# Editing a nanobody against a Klebsiella response regulator

The target, a response regulator from Klebsiella pneumoniae (possibly one domain of it): MPDLNDGDLTEERNISVVLINRYPLESIAIKTLLENKGVSVTGEAINGMDALRIVDQLQPNTIIVDVDLPDIDGIGLVETLRKRLYKGSGFVE

The starting nanobody, numbered sequentially along the chain: QVQLVESGGGLVQPGRSLRLSCAASGYDLKFFTMAWYRQAPGKQRELVASINAGGSTKYADSVKGRFTISRDNGKNTVYLQMNSLKPEDTAVYYCNVYGTDYWGQGTQVTVSS

Computed backbone of the complex, before any changes:
Amino acid sequence: MPDLNDGDLTEERNISVVLINRYPLESIAIKTLLENKGVSVTGEAINGMDALRIVDQLQPNTIIVDVDLPDIDGIGLVETLRKRLYKGSGFVE
Amino acid sequence: QVQLVESGGGLVQPGRSLRLSCAASGYDLKFFTMAWYRQAPGKQRELVASINAGGSTKYADSVKGRFTISRDNGKNTVYLQMNSLKPEDTAVYYCNVYGTDYWGQGTQVTVSS
């Protein structure tokens, strides 16, 4: 990808993140890293069912999902969530 | 919001069978691991059976060979077939999305003469 952000910082908020991770320590680490870089983590979930609720509520433009969830595998969650998200949302594993 | 509604409980004689159903609404649960739990009066809630998205099942030792968990993803429904019922199986049976705090209201099963 070309570097489009160098020196062109705008007021637009184009990244809102929901973090879906089973393990609290990993979630804290990822959230801290993202927030230090100015990425807003607007919601968190520790399982797929809570993730569905939060994504419906928040409609983030990015979802970071761990494949190791207690109630659903992460690939199954991505398929389920695609049906409920506004066009243009992205997933990062 | 997901809603889980159990049905099929009742009063039956020992040795008889019941089939419990758990109808899910709100979300398609075909990719989720689903479970049945039970709770007898004065006892802790215990896992009875679970079934993952691939159809792999697990059972408590006390019910192996007598109970069968299954799912029908077209109906968004999970079943518990309970054969050779014993008085010890008397409990409220709950449907659950495994590993979460999402529960049905429960259905009473009473096995008595």

Every structure and outcome here was computed, and none was measured in an experiment.

Step 1. D28Y+T100I ranked far lower than the starting design, which remained the reference. In CDR1 of the nanobody, D28 had only grazed the target's K83, while T100 in CDR3 had rested against the target's N47 and D71. The variant could not be placed reliably, so it had no contacts to compare. Isoleucine may have been a poor match for those polar neighbors, but either swap could have caused the drop.

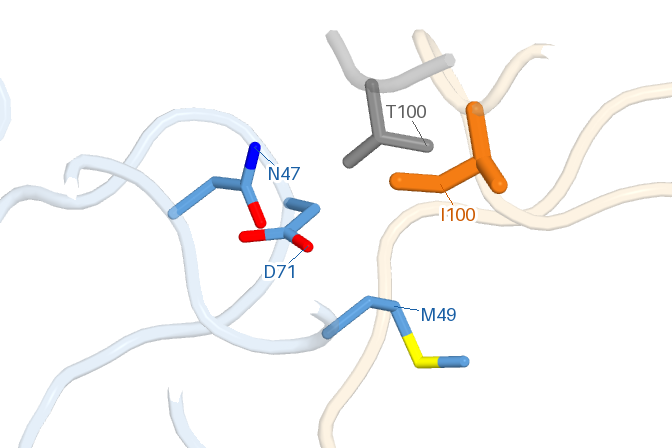
T100I near the target's N47, M49 and D71, with the old side chain in gray, the new one in orange and target residues in blue. Here and below, any dashes link polar atoms that lie close in one sampled model; the discussion ignores those that don't recur across predictions.

Step 2. G26A+Y27N+T33W, all in CDR1, was predicted to be deleterious and was dropped. Y27 had lain against the target's M49, L52 and R84 and hydrogen-bonded to its D56, whereas the smaller asparagine made only a hydrogen bond to R84. A26 brushed R84 much as the glycine had. W33 kept the backbone-to-backbone hydrogen bond with the target's D71 and added packing there. The missing tyrosine ring was the likeliest cost, though the swaps were not separated.

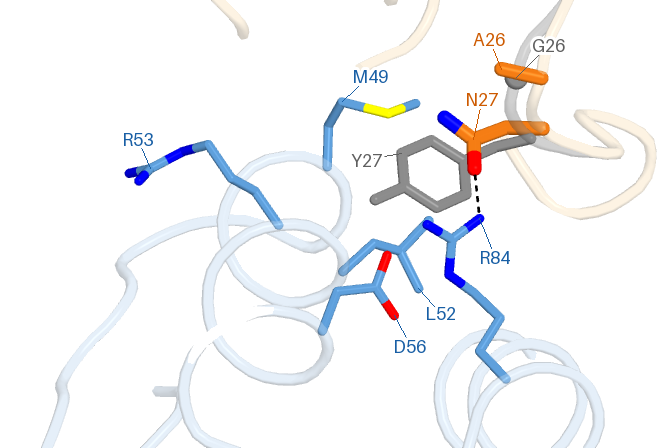
Y27N and G26A with the target's M49, L52, R53, D56 and R84.

Step 3. With Y102D, the modelled interaction got much weaker, and the reference stood. This CDR3 tyrosine had covered part of the target's M49 and formed a hydrogen bond with its D50. No dependable pose emerged for the aspartate. Giving up the ring and putting a negative charge near an acidic target residue was plausibly costly when nothing else changed to compensate.

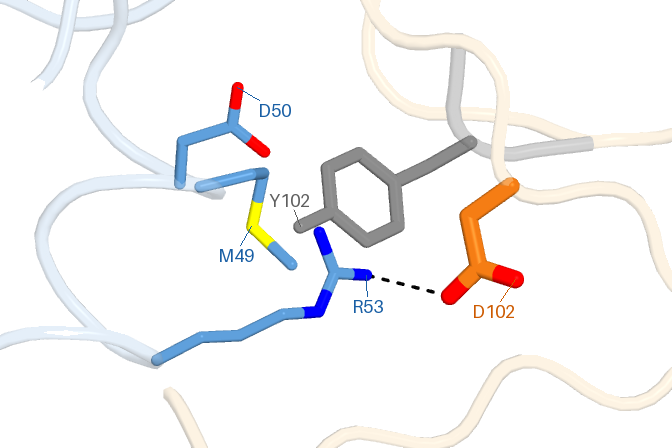
Y102D beside the target's M49, D50 and R53.

Step 4. A53S, in CDR2, was predicted to be neutral and was not kept. The alanine had made no consistent contact, and the serine just reached the target's D73. The nanobody's F31 gained a backbone hydrogen bond with D73, while its L29 left the target's M49 and its K30 moved away from the like-charged K83 of the target. These small shifts apparently evened out.

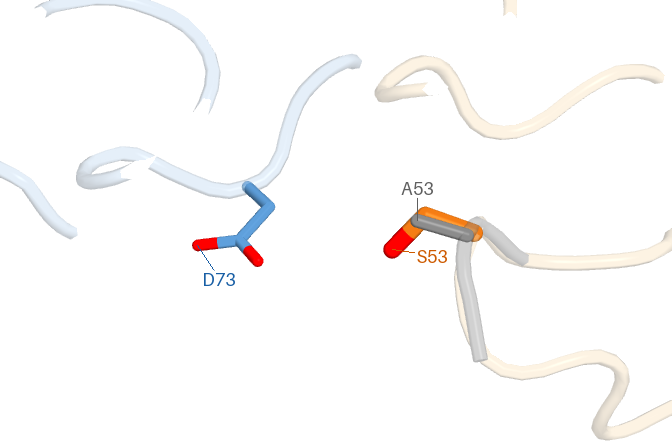
A53S and the target's D73.

Step 5. F31L+T33L+V97Y was computed to be strongly unfavorable and was discarded. In the reference, F31 sat against the target's I72, G76 and E79, T33 paired its backbone with the target's D71, and V97 in CDR3 touched M49 and D71. The variant had no trustworthy pose. A smaller side chain at 31 or a bulkier one at 97 could each have spoiled the fit, and the leucine at 33 could not be cleared either.

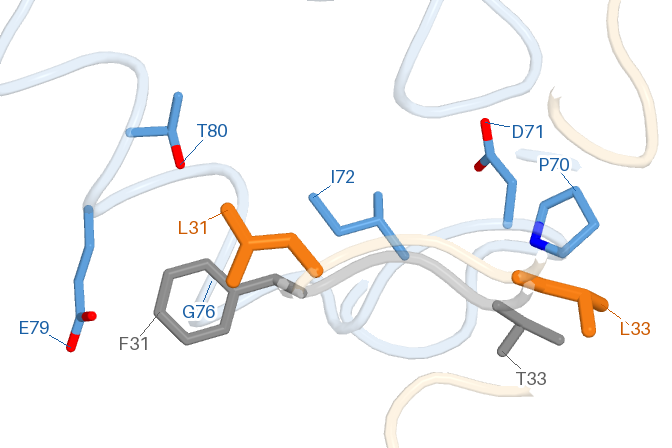
F31L and T33L with the target's P70, D71, I72, G76, E79 and T80.

Step 6. G26E+F32I+T100H also ranked far below the reference. The nanobody's F32 had nestled among the target's G48, M49, L52, D71 and I72, bridging a helix and the neighboring loop. A branched isoleucine probably could not fill that space as a flat ring did. However, the variant gave no reliable pose, and the new charge at 26 or the histidine at 100 may have contributed.

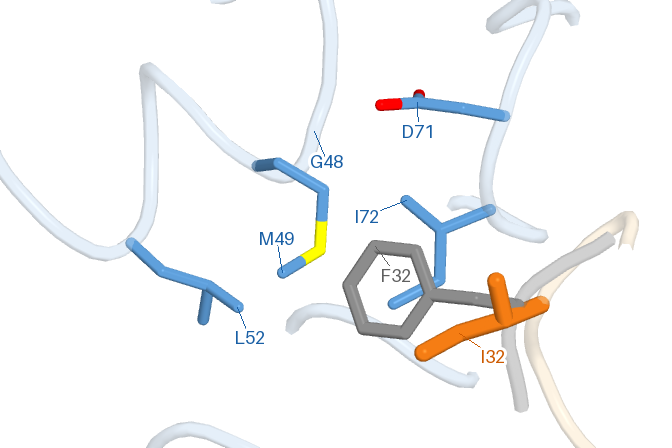
F32I among the target's G48, M49, L52, D71 and I72.

Step 7. Y27L made the modelled interaction weaker and was set aside. Leucine still reached the target's M49, but lost the tyrosine's contacts with L52, D56 and R84. The nanobody's T100 picked up M49, while its L29 slipped off that residue and its F32 lost the target's G48 and L52. Hydrophobicity alone seemed insufficient at 27, perhaps because the ring also helped seat the rest of CDR1.

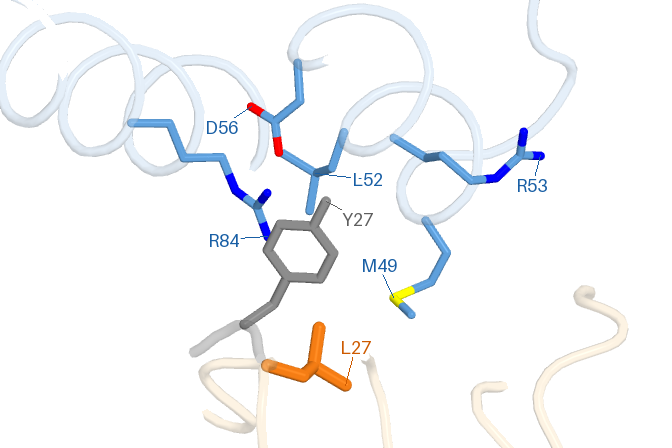
Y27L with the target's M49, L52, R53, D56 and R84.

Step 8. L29F ranked higher and became the reference. The CDR1 leucine had leaned on the target's M49, yet the phenylalanine had no lasting contact with the target. The nanobody's Y27 also lost its packing on L52 and R84 and its hydrogen bond to D56. The contacts therefore did not explain the gain. The larger ring might have supported the loop from within, but that is a guess.

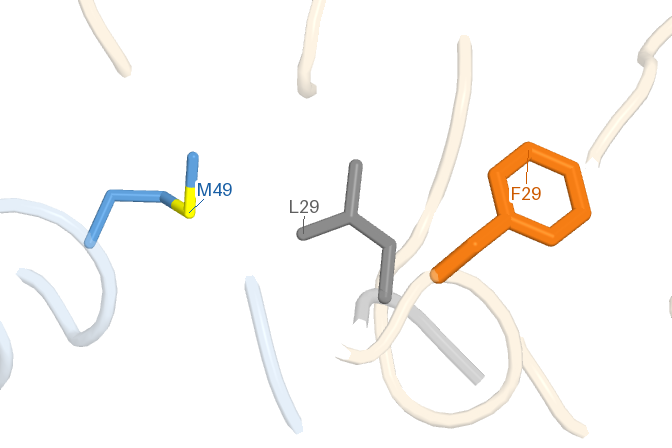
L29F near the target's M49.

Step 9. F31W+A53S was predicted to be beneficial, and both swaps joined L29F in the reference. Tryptophan kept the phenylalanine's packing on the target's I72 and G76, exchanged E79 for D73, and formed a backbone hydrogen bond with D73. The serine again just touched D73. A broad ring is a reasonable partner for the exposed surface beside a helix glycine such as G76. Since A53S alone had been neutral in step 4, the tryptophan was the likelier contributor, although it was never tried alone.

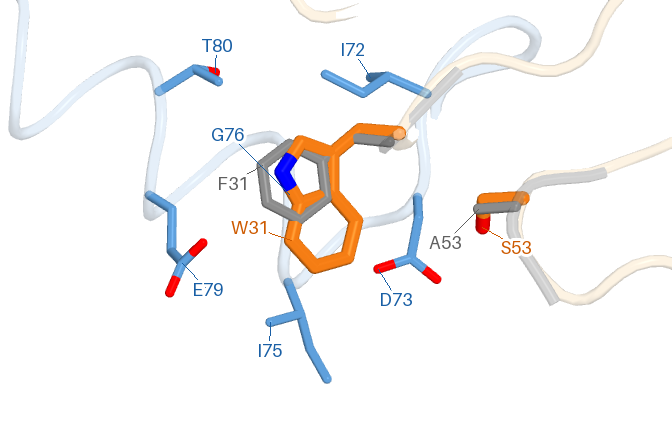
F31W and A53S with the target's I72, D73, I75, G76, E79 and T80.

Step 10. T33N+Y98F+Y102D was computed to be highly unfavorable, leaving the reference unchanged. N33 kept the backbone bond with the target's D71, packed against it and added a hydrogen bond to the backbone of P70. F98, in CDR3, settled onto P70, which the tyrosine had only skimmed. But D102 found no partner to replace the target's M49 and D50, the nanobody's F32 lost G48 and D71, and its T100 traded N47 for M49. The losses at 102 and 32 seem to have outweighed the gains.

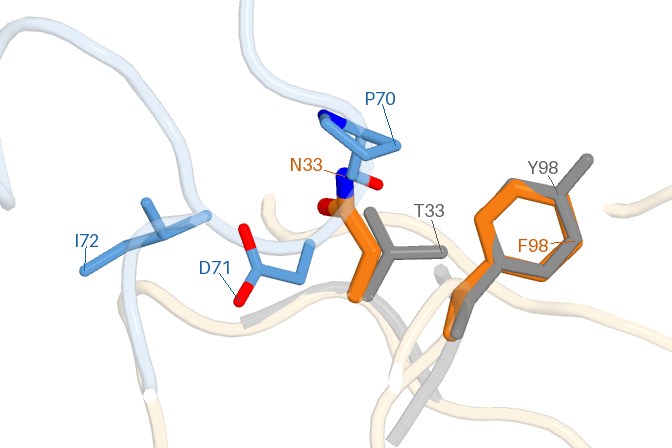
T33N and Y98F beside the target's P70, D71 and I72.

Step 11. Y98F+Y102D ranked far lower and was not adopted. It gave no credible pose to set against the reference, where Y98 lightly touched the target's P70 and D71 and Y102 engaged M49 and D50. Given step 3, the aspartate was the main suspect.

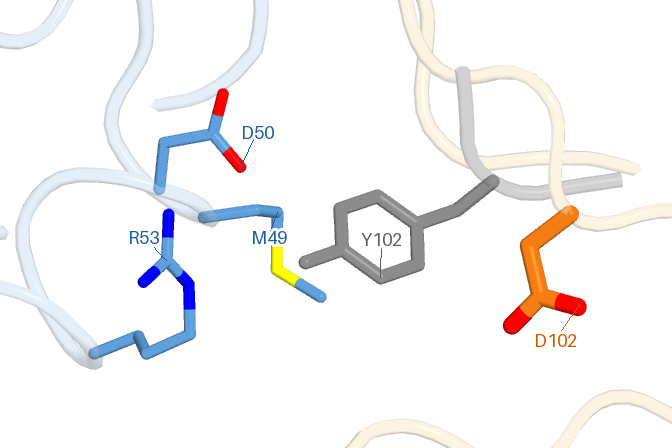
Y102D with the target's M49, D50 and R53.

Step 12. V97R+G99S, both in CDR3, was predicted to be strongly deleterious and was dropped. V97 had packed on the target's M49, and G99 had brushed N47 and P70, but neither replacement held a contact. The nanobody shifted, taking its V2 and Y27 off M49 and its F32 off G48. New contacts, including a salt bridge from its D28 to the target's K83, did not make up for this. A long, charged arginine probably fitted badly where a compact valine had met the methionine, though the serine may share the blame.

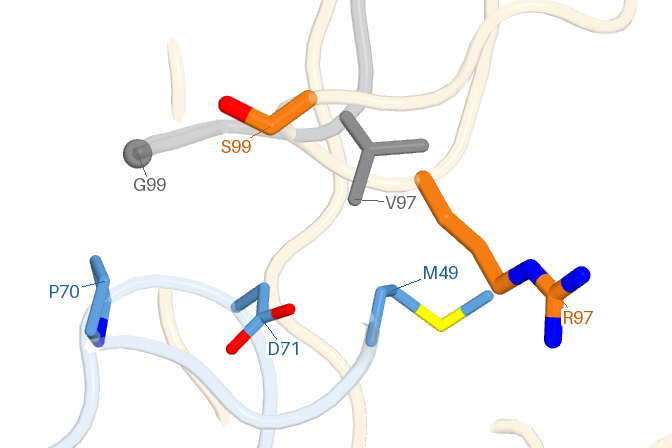
V97R and G99S near the target's M49, P70 and D71.

Step 13. Y98F alone left the ranking about the same, so the reference kept its tyrosine. Both rings made only glancing contact with the target's P70 and D71, suggesting that the hydroxyl did little. This also pointed to Y102D as the cause of the drop in step 11.

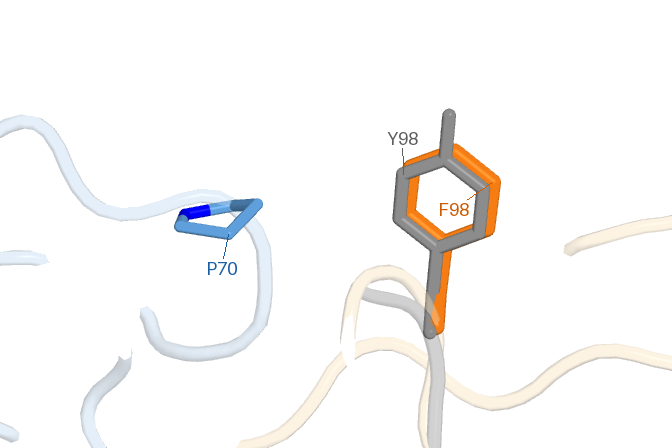
Y98F next to the target's P70.

Step 14. M34E+Y98F was predicted to be neutral and was not carried forward. Neither methionine nor glutamate at 34, in CDR1, made steady contact with the target, and F98 still only skimmed P70 and D71. The backbone of the nanobody's G99 gained a hydrogen bond to the target's N47, with no clear effect on the ranking.

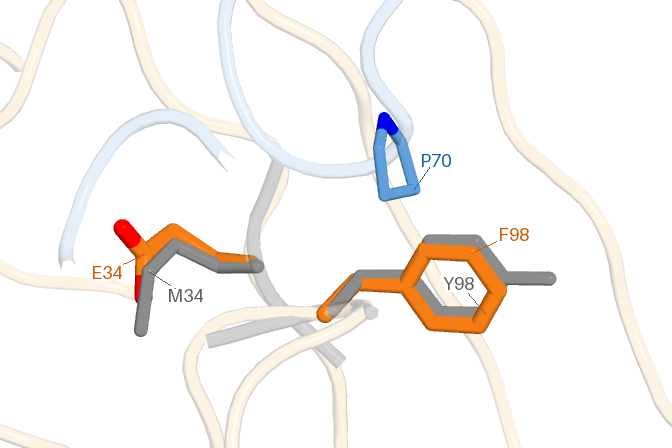
Y98F and M34E, with the target's P70.

Step 15. Under V97Y, the modelled interaction got far weaker, and the valine stayed. Tyrosine lost the contact with the target's M49 and made no other. The nanobody's V2 also left M49, and its F32 lost G48 and L52, while W31 gained the target's I75 and T33 drew closer to P70 and D71. This single swap suggested that 97 has little room, and that extra bulk there pushes the nanobody off the helix carrying M49.

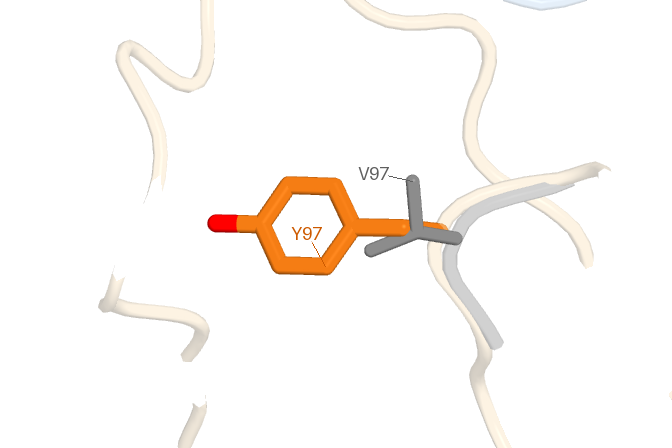
V97Y, with the old nanobody laid onto the new pose and no target residue close enough to be drawn.

Step 16. F32Y+V97N+G99L ranked far beneath the reference and was discarded. Y32 held only the target's I72, giving up G48, M49, L52 and D71, while N97 and L99 made no stable contacts. The pose moved, and the nanobody's V2 and Y27 came off M49. Its D28 formed a salt bridge with the target's K83 but also approached the like-charged E79. Added polarity at 32 and 97 plausibly disturbed the hydrophobic patch, as could a large side chain in place of glycine at 99.

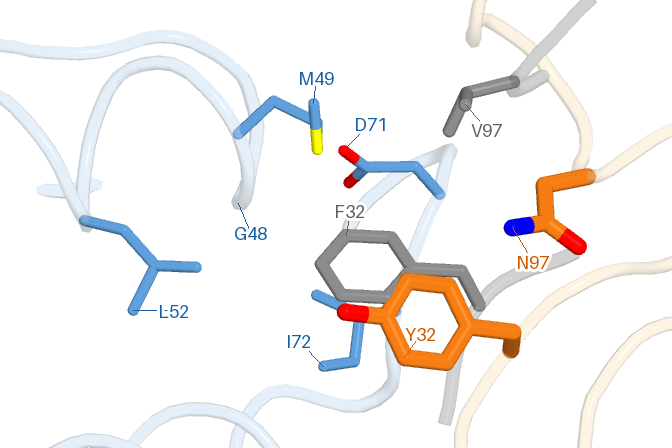
F32Y and V97N with the target's G48, M49, L52, D71 and I72.

Step 17. Y102D, now tried alone on the reference from step 9, was again computed to be strongly unfavorable and was not kept. The aspartate lost the target's M49 and D50 and found nothing in return. The nanobody's Y27 also left M49, and its F32 lost G48 and D71. Gains elsewhere, such as its T100 reaching M49 and its D28 pairing with the target's K83, apparently could not offset an unpartnered charge and looser packing.

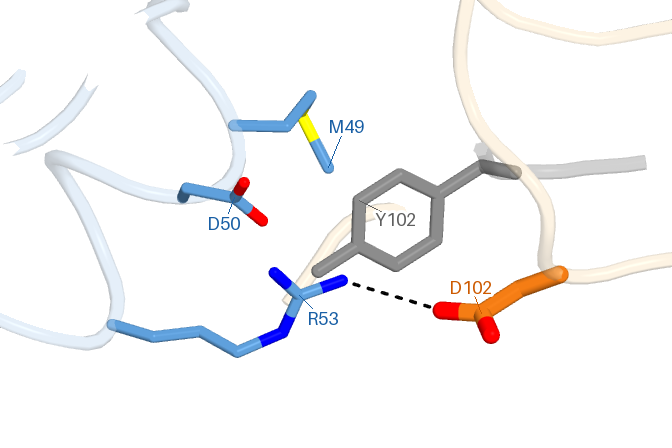
Y102D alongside the target's M49, D50 and R53.

Step 18. T33N+M34E+Y102D ranked higher and became the reference. This time D102 formed a salt bridge with the target's R53, in place of the tyrosine's contacts with M49 and D50. N33 made the same contacts with P70 and D71 as in step 10. E34 had no steady target contact, but the hydrogen bond from the nanobody's G99 backbone to N47 returned, as in step 14. Its F32 lost G48 and its T100 lost N47. E34 may have indirectly adjusted CDR3 so that the aspartate could reach the arginine, but the gain could only be credited to the combination.

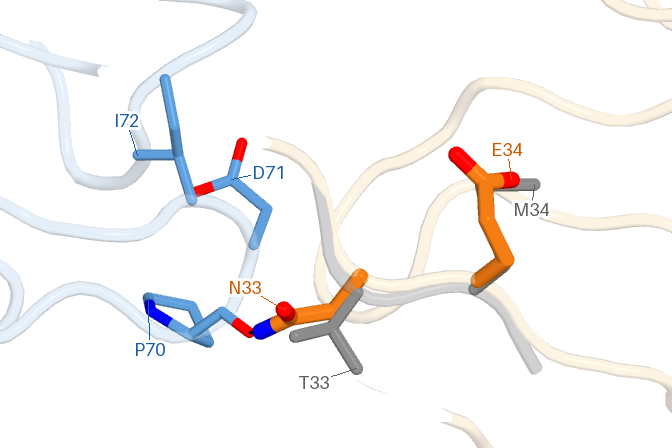
T33N and M34E with the target's P70, D71 and I72.

The best design overall carried L29F+F31W+T33N+M34E+A53S+Y102D. It ranked far higher than the start, and its predicted interface was moderately confident.

Its sequence: QVQLVESGGGLVQPGRSLRLSCAASGYDFKWFNEAWYRQAPGKQRELVASINSGGSTKYADSVKGRFTISRDNGKNTVYLQMNSLKPEDTAVYYCNVYGTDDWGQGTQVTVSS

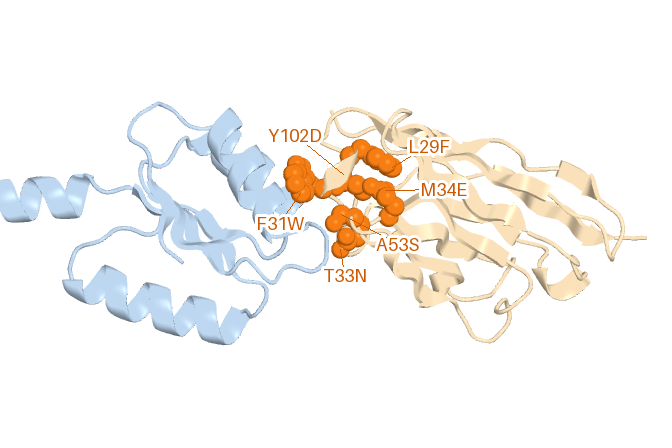
The whole final complex, with the target in pale blue, the nanobody in pale orange and the side chains that differ from the start as orange spheres.

Against this target, the predictions favor a binder that surrounds M49 with hydrophobic side chains. Here those were the nanobody's V2, a tyrosine at 27, a compact valine at 97 and a phenylalanine at 32 that also reached the target's L52, D71 and I72. Phenylalanine was preferred to leucine at 29, for reasons the contacts did not reveal.

Along the target's loop from P70 to D73, the predictions favor backbone hydrogen bonds backed by close packing. Tryptophan at 31 covered I72, D73 and G76, and asparagine at 33 engaged P70 and D71, though both arrived with other swaps. Position 102 suited either a tyrosine against the target's M49 and D50 or an aspartate paired with its R53, an arrangement seen only alongside N33 and E34.

The predictions argue against a smaller side chain at 27, a bulky or polar one at 97, and an acid at 102 that lacks a partner. Replacing F32 or G99 also looked risky, although neither was changed alone. New contacts toward the target's K83 never compensated for loosening the modelled packing around M49.